Mutating a nanobody against the Thalassoglobus cAMP receptor protein

The starting design is a nanobody that lays its CDR3 loop along a strand of the cAMP receptor protein from Thalassoglobus, with CDR2 reaching a neighbouring loop. All structures and outcomes here come from computation, not from measured binding.

Target: MSPEAKKHIQQFHKEIRSSRILDNLTLGEIERMGDHVRFDDFIKGADILSEGNTYQGLWLILDGTCKVIKRCGDQENVLATLEPGTVFGEMSFFECVPHSASVRAETNVKTLCLTREEFEALRTSCGTVNEKIAINLVKLISERLRRMDGWTCELIETDGSTQQHQEWHDFRARLYSDIFD

Starting nanobody: QVQLQESGGGTVQPGGSLKLSCSAAPEYFSRFGVVGWFRQAPGQEREFVAGIVLDDGRTYYADSVKGRFTISRDNAMNAVYLQMNSVKAEDTAVYYCAADTRPFLSITASNYDYWGQGTQVTVSS

The predicted pose of the binder on its target:
């Protein structure tokens, strides 16, 4: 592990250890991962990921905040604010598909990034780390889906209209059928 | 071994304008995701100035040059330009063109794989 990588890992130990994608990695495993990650700085206003781009990577925010932005017609809608310790890029990481939203630096931002190429390289050097990251990614995606289900339920209760309830039911039915029939 | 070439450097008066050019052979240019300009003054670390994502034309600027500098591209000439307006003494530096094959809007110089030799810009009366 390079001296620069060791310094960053030590400096941002809290964000790394609290990360959902790096859960249950030992200190030795984090050091092995450190040979396969890059650290990048982004200025305020920069799109770290752009909606429609297909480049595959996992980003962990080490410092600063980001916004998740989706273009709907002529409007940009802020879907979320991401804080240090948060992972993004997960939805396209295993599938080469366009990113569904942009991730924009709200402040100056520092990230740790595991590119898809380095993830594959990690398999040959330390397959245990590769497997743990993959399992953690599945858990992260599943939790985000469960939160969406809960939020949908809250919207249905708040709105109260029969038409709104049917629209949400139809949305959920399409979502689950697209995954498996 | 030189994959990028800068031109257009020189001496300019404070408040004046200068246009820098960065070019590469077509086989390299087609592989680039981001082209950026960095600068280094004597005794200073290399710092990001401006960048452009070649796929979609998005641009981004360091705060110190925002509103004064403009980065642009010319697909026909496989070139990227830095238009420097309202230059200040603080803009005196060697300016480097750099490229990354990944389309990341990073200001981290060590992650750029391709570099030019640099061109001197001097702002003085």
């Amino acid at each position: 592990m390079s001296p620069e990588a060791k310094k960053h890992i030590q400096q941002f130990h809290k964000e790394i250890r609290s990360s959902r994608i790096l859960d249950n990695l030992t200190l030795g495993e984090i050091e092995r991962m450190g040979d396969h990650v890059r650290f990048d700085d982004f200025i305020k206003g920069a799109d770290i990921l752009s909606e429609g781009n297909t480049y595959q990577g996992l980003w962990l925010i080490l410092d600063g905040t980001c916004k998740v932005i989706k273009r709907c017609g002529d409007q940009e809608n802020v879907l979320a604010t991401l804080e240090p310790g948060t992972v993004f890029g997960e939805m396209s990481f295993f599938e080469c598909v366009p990113h569904s939203a942009s991730v924009r630096a709200e402040t100056n931002v520092k990230t740790l990034c595991l590119t898809r190429e380095e993830f594959e390289a990690l398999r040959t050097s330390c397959g245990t780390v590769n497997e743990k990251i993959a399992i953690n990614l599945v858990k992260l995606i599943s939790e985000r889906l469960r939160r969406m289900d809960g939020w949908t339920c809250e919207l249905i209760e708040t709105d109260g209209s029969t038409q709104q309830h049917q629209e949400w039911h139809d949305f959920r039915a399409r979502l689950y059928s697209d995954i498996f029939d | 071994q030189v994959q990028l070439q800068e031109s257009g450097g020189g001496t300019v008066q404070p408040g004046g304008s200068l246009k820098l050019s960065c070019s590469a052979a077509p086989e390299y240019f087609s592989r680039f995701g981001v082209v950026g300009w960095f600068r280094q003054a004597p005794g200073q670390e290399r710092e990001f100035v401006a960048g452009i994502v070649l796929d979609d034309g998005r641009t981004y600027y360091a705060d110190s040059v925002k509103g004064r500098f403009t980065i642009s591209r010319d697909n026909a000439m496989n070139a990227v330009y830095l238009q420097m307006n309202s230059v200040k003494a603080e803009d005196t530096a060697v300016y480097y063109c750099a490229a990354d094959t990944r389309p990341f809007l990073s200001i981290t110089a060590s992650n750029y794989d391709y570099w030019g030799q640099g061109t001197q810009v001097t702002v003085s009366s």

Numbering is sequential along each chain, not by an antibody scheme. The target presents R38, F39, D40, D41 and F42 on the strand, with I43, D47, I48, Y55 and W59 nearby. Each mutant is made from the baseline, the best design so far, and compared with it. Mutations lie in the nanobody's CDR3 unless CDR2 is named.

Problem. F104 rests against target R38, Y55 and W59, while L105 grazes F42 and A46. What follows from F to V at position 104 with L to W at position 105?

Solution. The pair is predicted to be deleterious. V104 meets target F42, I48 and Y55, and W105 only brushes F42. Valine may fill this largely hydrophobic patch less well, though either mutation could be responsible.

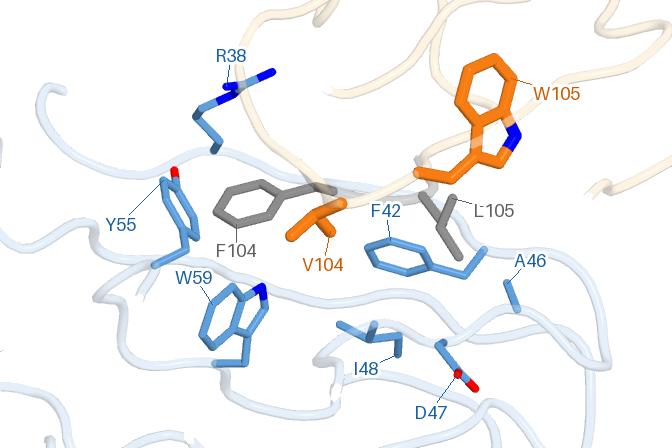
F to V at position 104 and L to W at position 105 near target F42, Y55 and W59, with old side chains gray, new ones orange and target residues blue. In every panel, a dashed line is a polar contact in that particular model; the text follows the consensus of the predictions, so the two can differ.

Problem. R102 lies against target R38, a like charge, and hydrogen-bonds to Y55. How does R to D at position 102 fare?

Solution. Computed binding goes down. D102 forms a salt bridge with target R38 but leaves Y55. The new charge pair apparently cannot make up for losing contact with that ring.

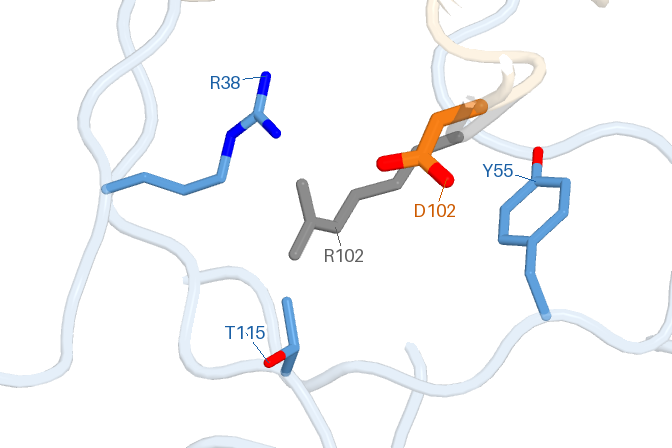
R to D at position 102, with target R38 and Y55.

Problem. R58, in CDR2, forms a salt bridge with target D47, and L105 skims F42 and A46. What about R to S at position 58 with L to Y at position 105?

Solution. This mutant is far less likely to bind, by the model. It has no reliable placement, so contacts cannot show which mutation matters.

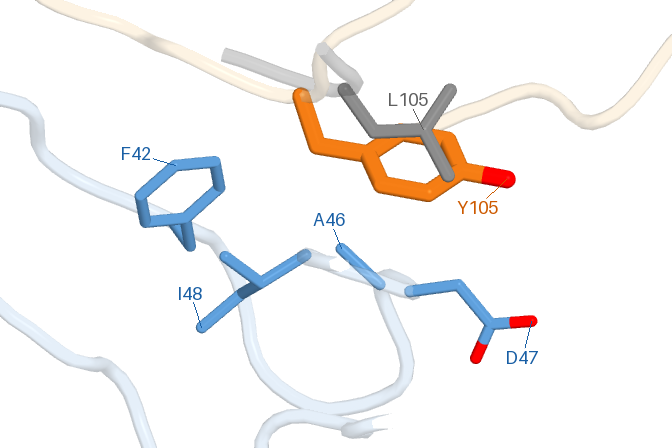
L to Y at position 105, with target F42, A46 and D47.

Problem. S106 hydrogen-bonds to target D40 and sits against D40 and F42. What does S to Q at position 106 do?

Solution. It is predicted to be severely damaging, and no dependable binding arrangement emerges. Glutamine can also hydrogen-bond, but may be too long for a position so near the strand.

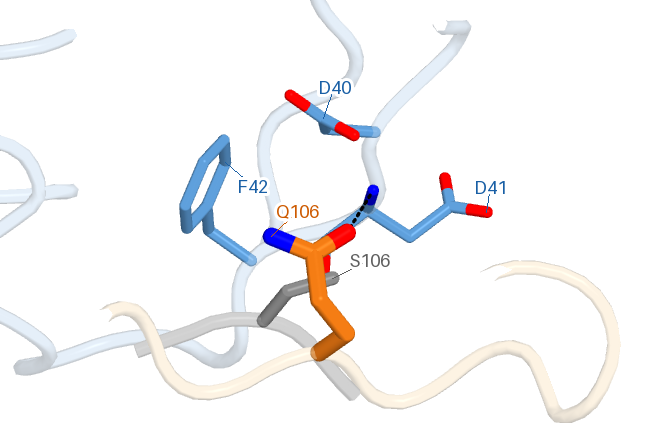
S to Q at position 106, with target D40, D41 and F42.

Problem. R58 in CDR2 pairs with target D47. What happens with R to S at position 58 alone?

Solution. The mutation is predicted to be beneficial, and this mutant becomes the baseline. S58 makes no lasting contact, while nanobody Y60 gains a hydrogen bond to the backbone of target D47. That bond also appears in poorer mutants, so it is an incomplete explanation. The result points to Y105 as the trouble in the earlier pairing.

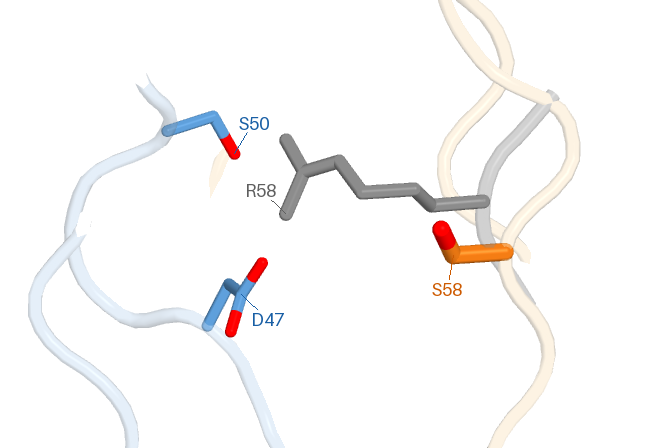
R to S at position 58, with target D47 and S50.

Problem. P103 leans on target Y55. I107 pairs backbone to backbone with target D41 and contacts I43. What comes of P to V at position 103 with I to Y at position 107?

Solution. Computed binding falls steeply, and the model cannot place the nanobody with confidence. Losing proline's rigidity or adding a bulky ring could each disturb the loop.

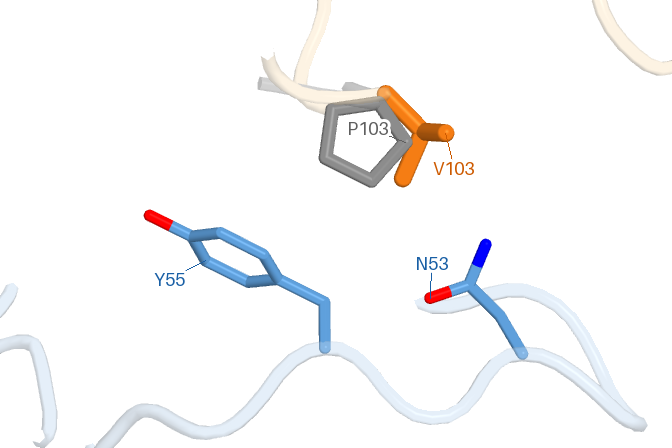
P to V at position 103, overlaid on the baseline pose, with target N53 and Y55.

Problem. D100 forms a salt bridge with target R38, and F104 nestles among R38, F42, I48, Y55 and W59. How do D to I at position 100 and F to Y at position 104 fare together?

Solution. They are predicted to weaken binding greatly. I100 has no stable partner, Y104 keeps the hydrophobic contacts but leaves target R38, and nanobody R102 loses its hydrogen bond to target Y55. The missing salt bridge is a plausible cause, but the added hydroxyl may contribute.

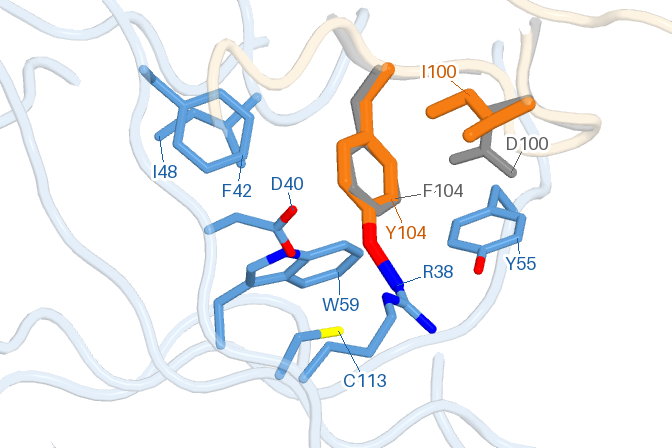
D to I at position 100 and F to Y at position 104, with target R38, F42, Y55 and W59.

Problem. D100 pairs with target R38, and S110 lightly touches E4 on a target helix. What about D to L at position 100 with S to T at position 110?

Solution. The prediction is strongly deleterious. L100 only grazes target R38, T110 stays marginal, and nanobody R102 trades its hydrogen bond to target Y55 for a salt bridge with D40. Suspicion again falls on removing the acid.

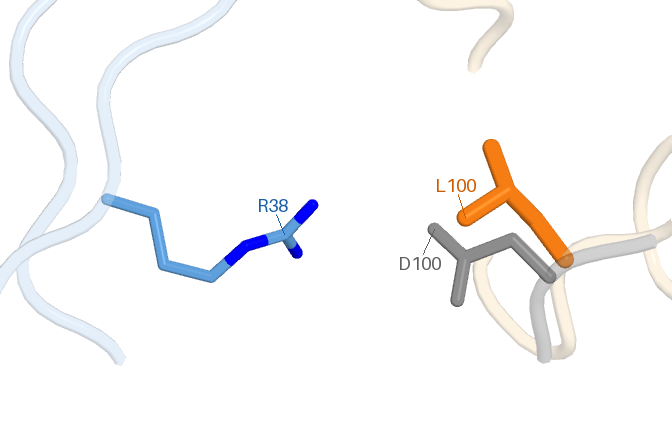
D to L at position 100, with target R38.

Problem. N111 lies against target R38 and hydrogen-bonds to D40 and the F39 backbone. What is the effect of N to S at position 111?

Solution. Computed binding drops sharply. S111 keeps those hydrogen bonds and adds a backbone bond to target R38. Elsewhere, salt bridges form, while nanobody R102 loses its bond to target Y55 and F104 leaves target I48. The loop may shift, but the contacts do not clearly explain so large a loss.

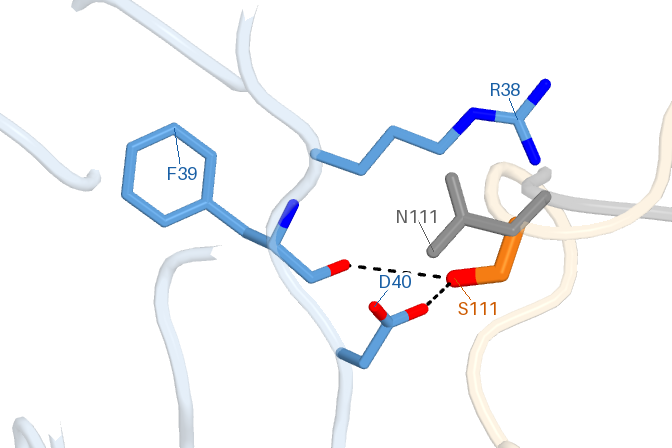
N to S at position 111, with target R38, F39 and D40.

Problem. S106 sits against target D40 and hydrogen-bonds to it. What does S to L at position 106 bring?

Solution. The mutant is much less likely to bind, by the model, which finds no trustworthy placement. Leucine adds bulk and cannot hydrogen-bond through its side chain, probably a poor match for the nearby carboxylate.

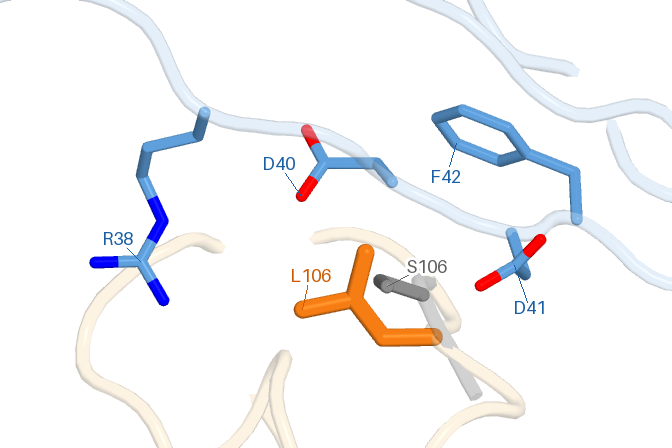
S to L at position 106, with target D40, D41 and F42.

Problem. Nanobody D55, in CDR2, brushes target N53, and D100 pairs with target R38. What follows from D to Y at position 55 with D to L at position 100?

Solution. The combination is predicted to be highly damaging. The new tyrosine only skims the target from S50 to N53, and L100 holds no contact. Every mutant that makes position 100 hydrophobic has fared badly, which implicates the lost charge without isolating it.

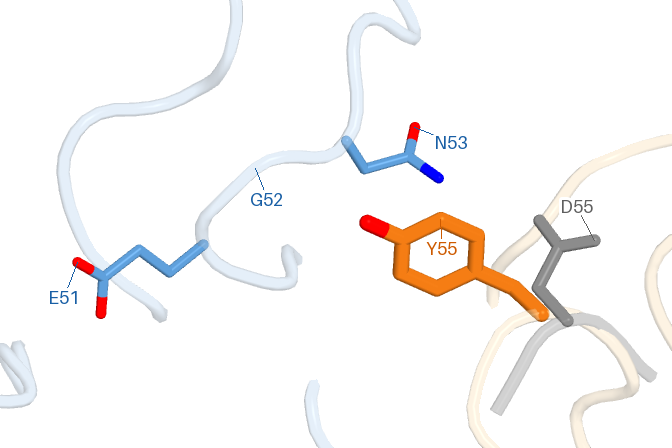
D to Y at position 55, with target E51, G52 and N53.

Problem. D100 pairs with target R38, while I107 bonds to the D41 backbone and contacts I43. How do D to E at position 100 and I to T at position 107 fare?

Solution. Together they are predicted to be neutral, and the baseline stays. E100 preserves the salt bridge. T107 keeps the backbone pairing and exchanges hydrophobic contact for another hydrogen bond to the backbone of target D41, perhaps an even trade.

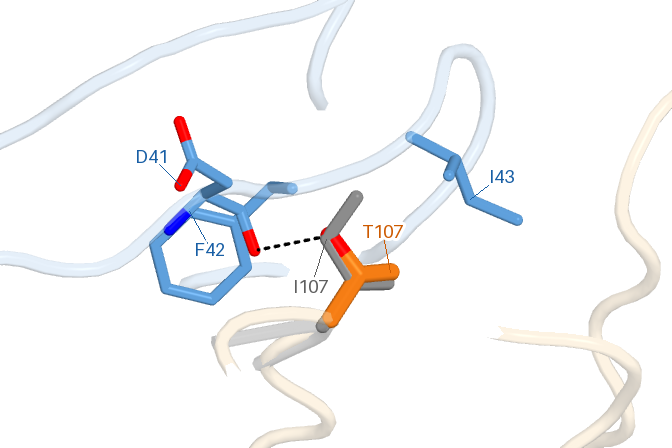
I to T at position 107, with target D41, F42 and I43.

Problem. D56, in CDR2, grazes target S50, and L105 grazes D41 and F42. What about D to S at position 56 with L to V at position 105?

Solution. Computed binding goes up, and both mutations enter the baseline. S56 has no regular contact and V105 remains peripheral. Nanobody R102 gives up lying against target R38 and bonding to Y55, and pairs with D40, while nanobody D113 pairs with target R38. The benefit may be indirect, and neither mutation can be credited alone.

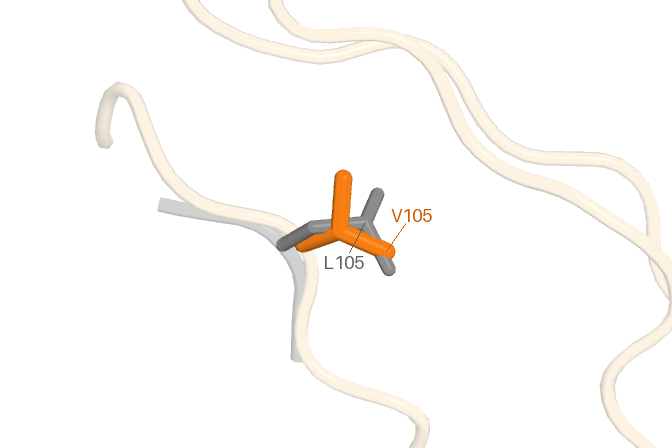
L to V at position 105, with no target residue near enough to be drawn.

Problem. S106 now hydrogen-bonds to target D40 and the D41 backbone. What does S to R at position 106 do?

Solution. It is predicted to weaken binding drastically. R106 forms a salt bridge with target D40, but nanobody D100, P103 and T108 lose their links to target R38, Y55 and the D41 backbone, respectively. The long side chain seems to push the loop out of position.

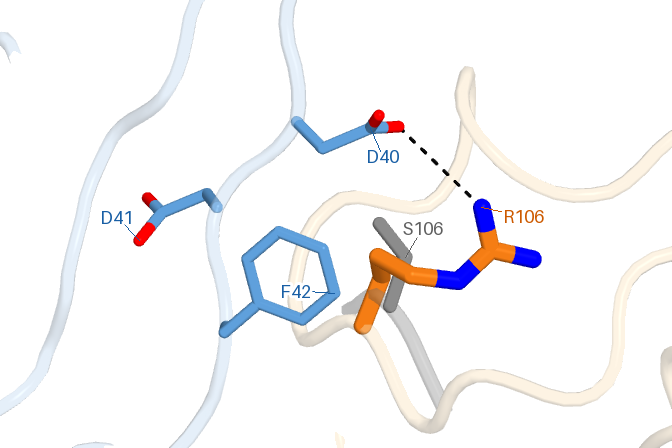
S to R at position 106, with target D40, D41 and F42.

Problem. I107 contacts target D41 and I43, and N111 engages R38, F39 and D40. What comes of I to M at position 107 with N to T at position 111?

Solution. The pair is predicted to be tolerated without gain, so the baseline stands. M107 keeps the backbone pairing and also reaches target F42. T111 still bonds to target R38 and D40 but not F39. Gains and losses may cancel.

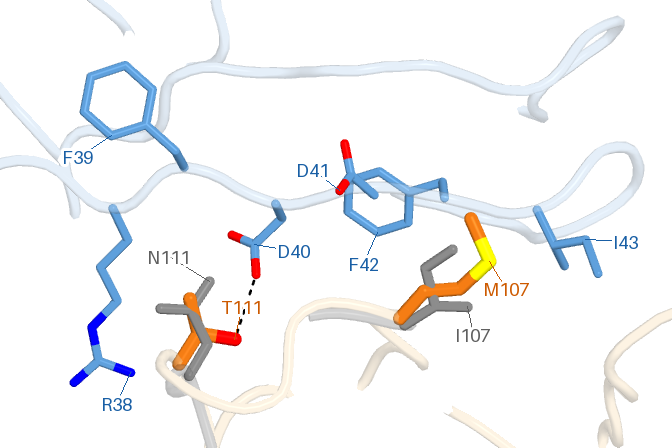
I to M at position 107 and N to T at position 111, with target R38 through I43.

Problem. R102 pairs with target D40 and rests on Y55, close to the like-charged R38. I107 contacts target D41 and I43. How do R to V at position 102 and I to T at position 107 fare?

Solution. They are predicted to be advantageous, and both join the baseline. V102 stays against target Y55, and T107 again adds a hydrogen bond to the D41 backbone. Unlike aspartate, valine removes the repulsion from R38 while keeping the ring contact. That may explain the gain, though threonine could share in it.

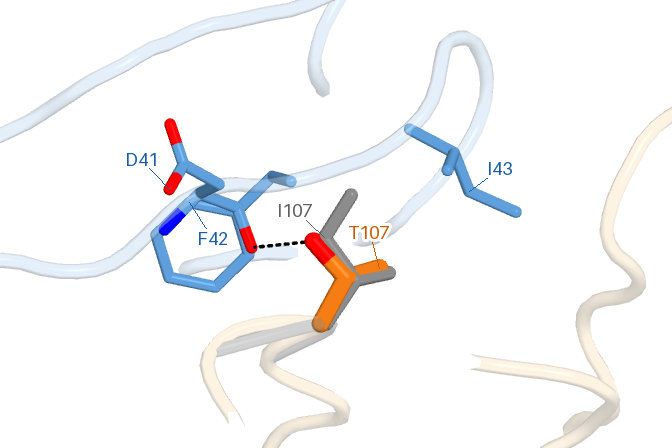
I to T at position 107, with target D41, F42 and I43.

Problem. S106 retains its hydrogen bond to target D40. What is the effect of S to I at position 106?

Solution. The predicted effect is severely deleterious, with no credible docked arrangement. Like every replacement tried here, isoleucine is larger than serine, which suggests a lack of room.

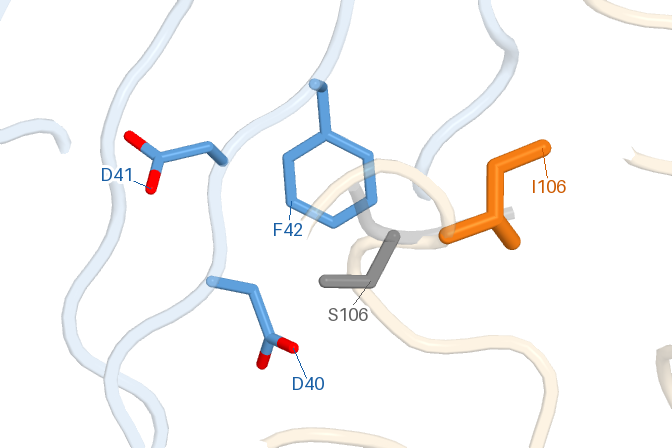
S to I at position 106, overlaid on the baseline pose, with target D40, D41 and F42.

The best design carries S56, S58, V102, V105 and T107. It is far more likely to bind than the start, by the model, and its interface is confidently predicted.

Final nanobody: QVQLQESGGGTVQPGGSLKLSCSAAPEYFSRFGVVGWFRQAPGQEREFVAGIVLDSGSTYYADSVKGRFTISRDNAMNAVYLQMNSVKAEDTAVYYCAADTVPFVSTTASNYDYWGQGTQVTVSS

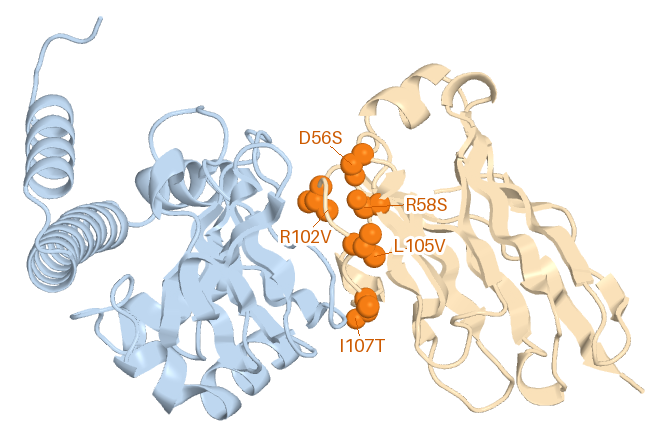
The final complex, with the target pale blue, the nanobody pale orange and side chains that differ from the start as orange spheres.

The predictions favor a CDR3 that hydrogen-bonds closely along the target strand. Small, polar S106 meets target D40, position 107 pairs with the D41 backbone and accepts isoleucine, methionine or threonine, T108 bonds to D41, and N111 bonds to F39 and D40. An acid at position 100 suits target R38. Nonpolar V102, P103 and F104 cover target Y55, with F104 also reaching F42 and I48, while Y60 in CDR2 lies along the loop from target I43 to D47.

The predictions argue against enlarging position 106, serine at 111 and aspartate at 102. Less certainly, they disfavor a hydrophobic residue at 100, a large ring at 105 and replacing F104. An added salt bridge is no guarantee of better predicted binding when it displaces other contacts.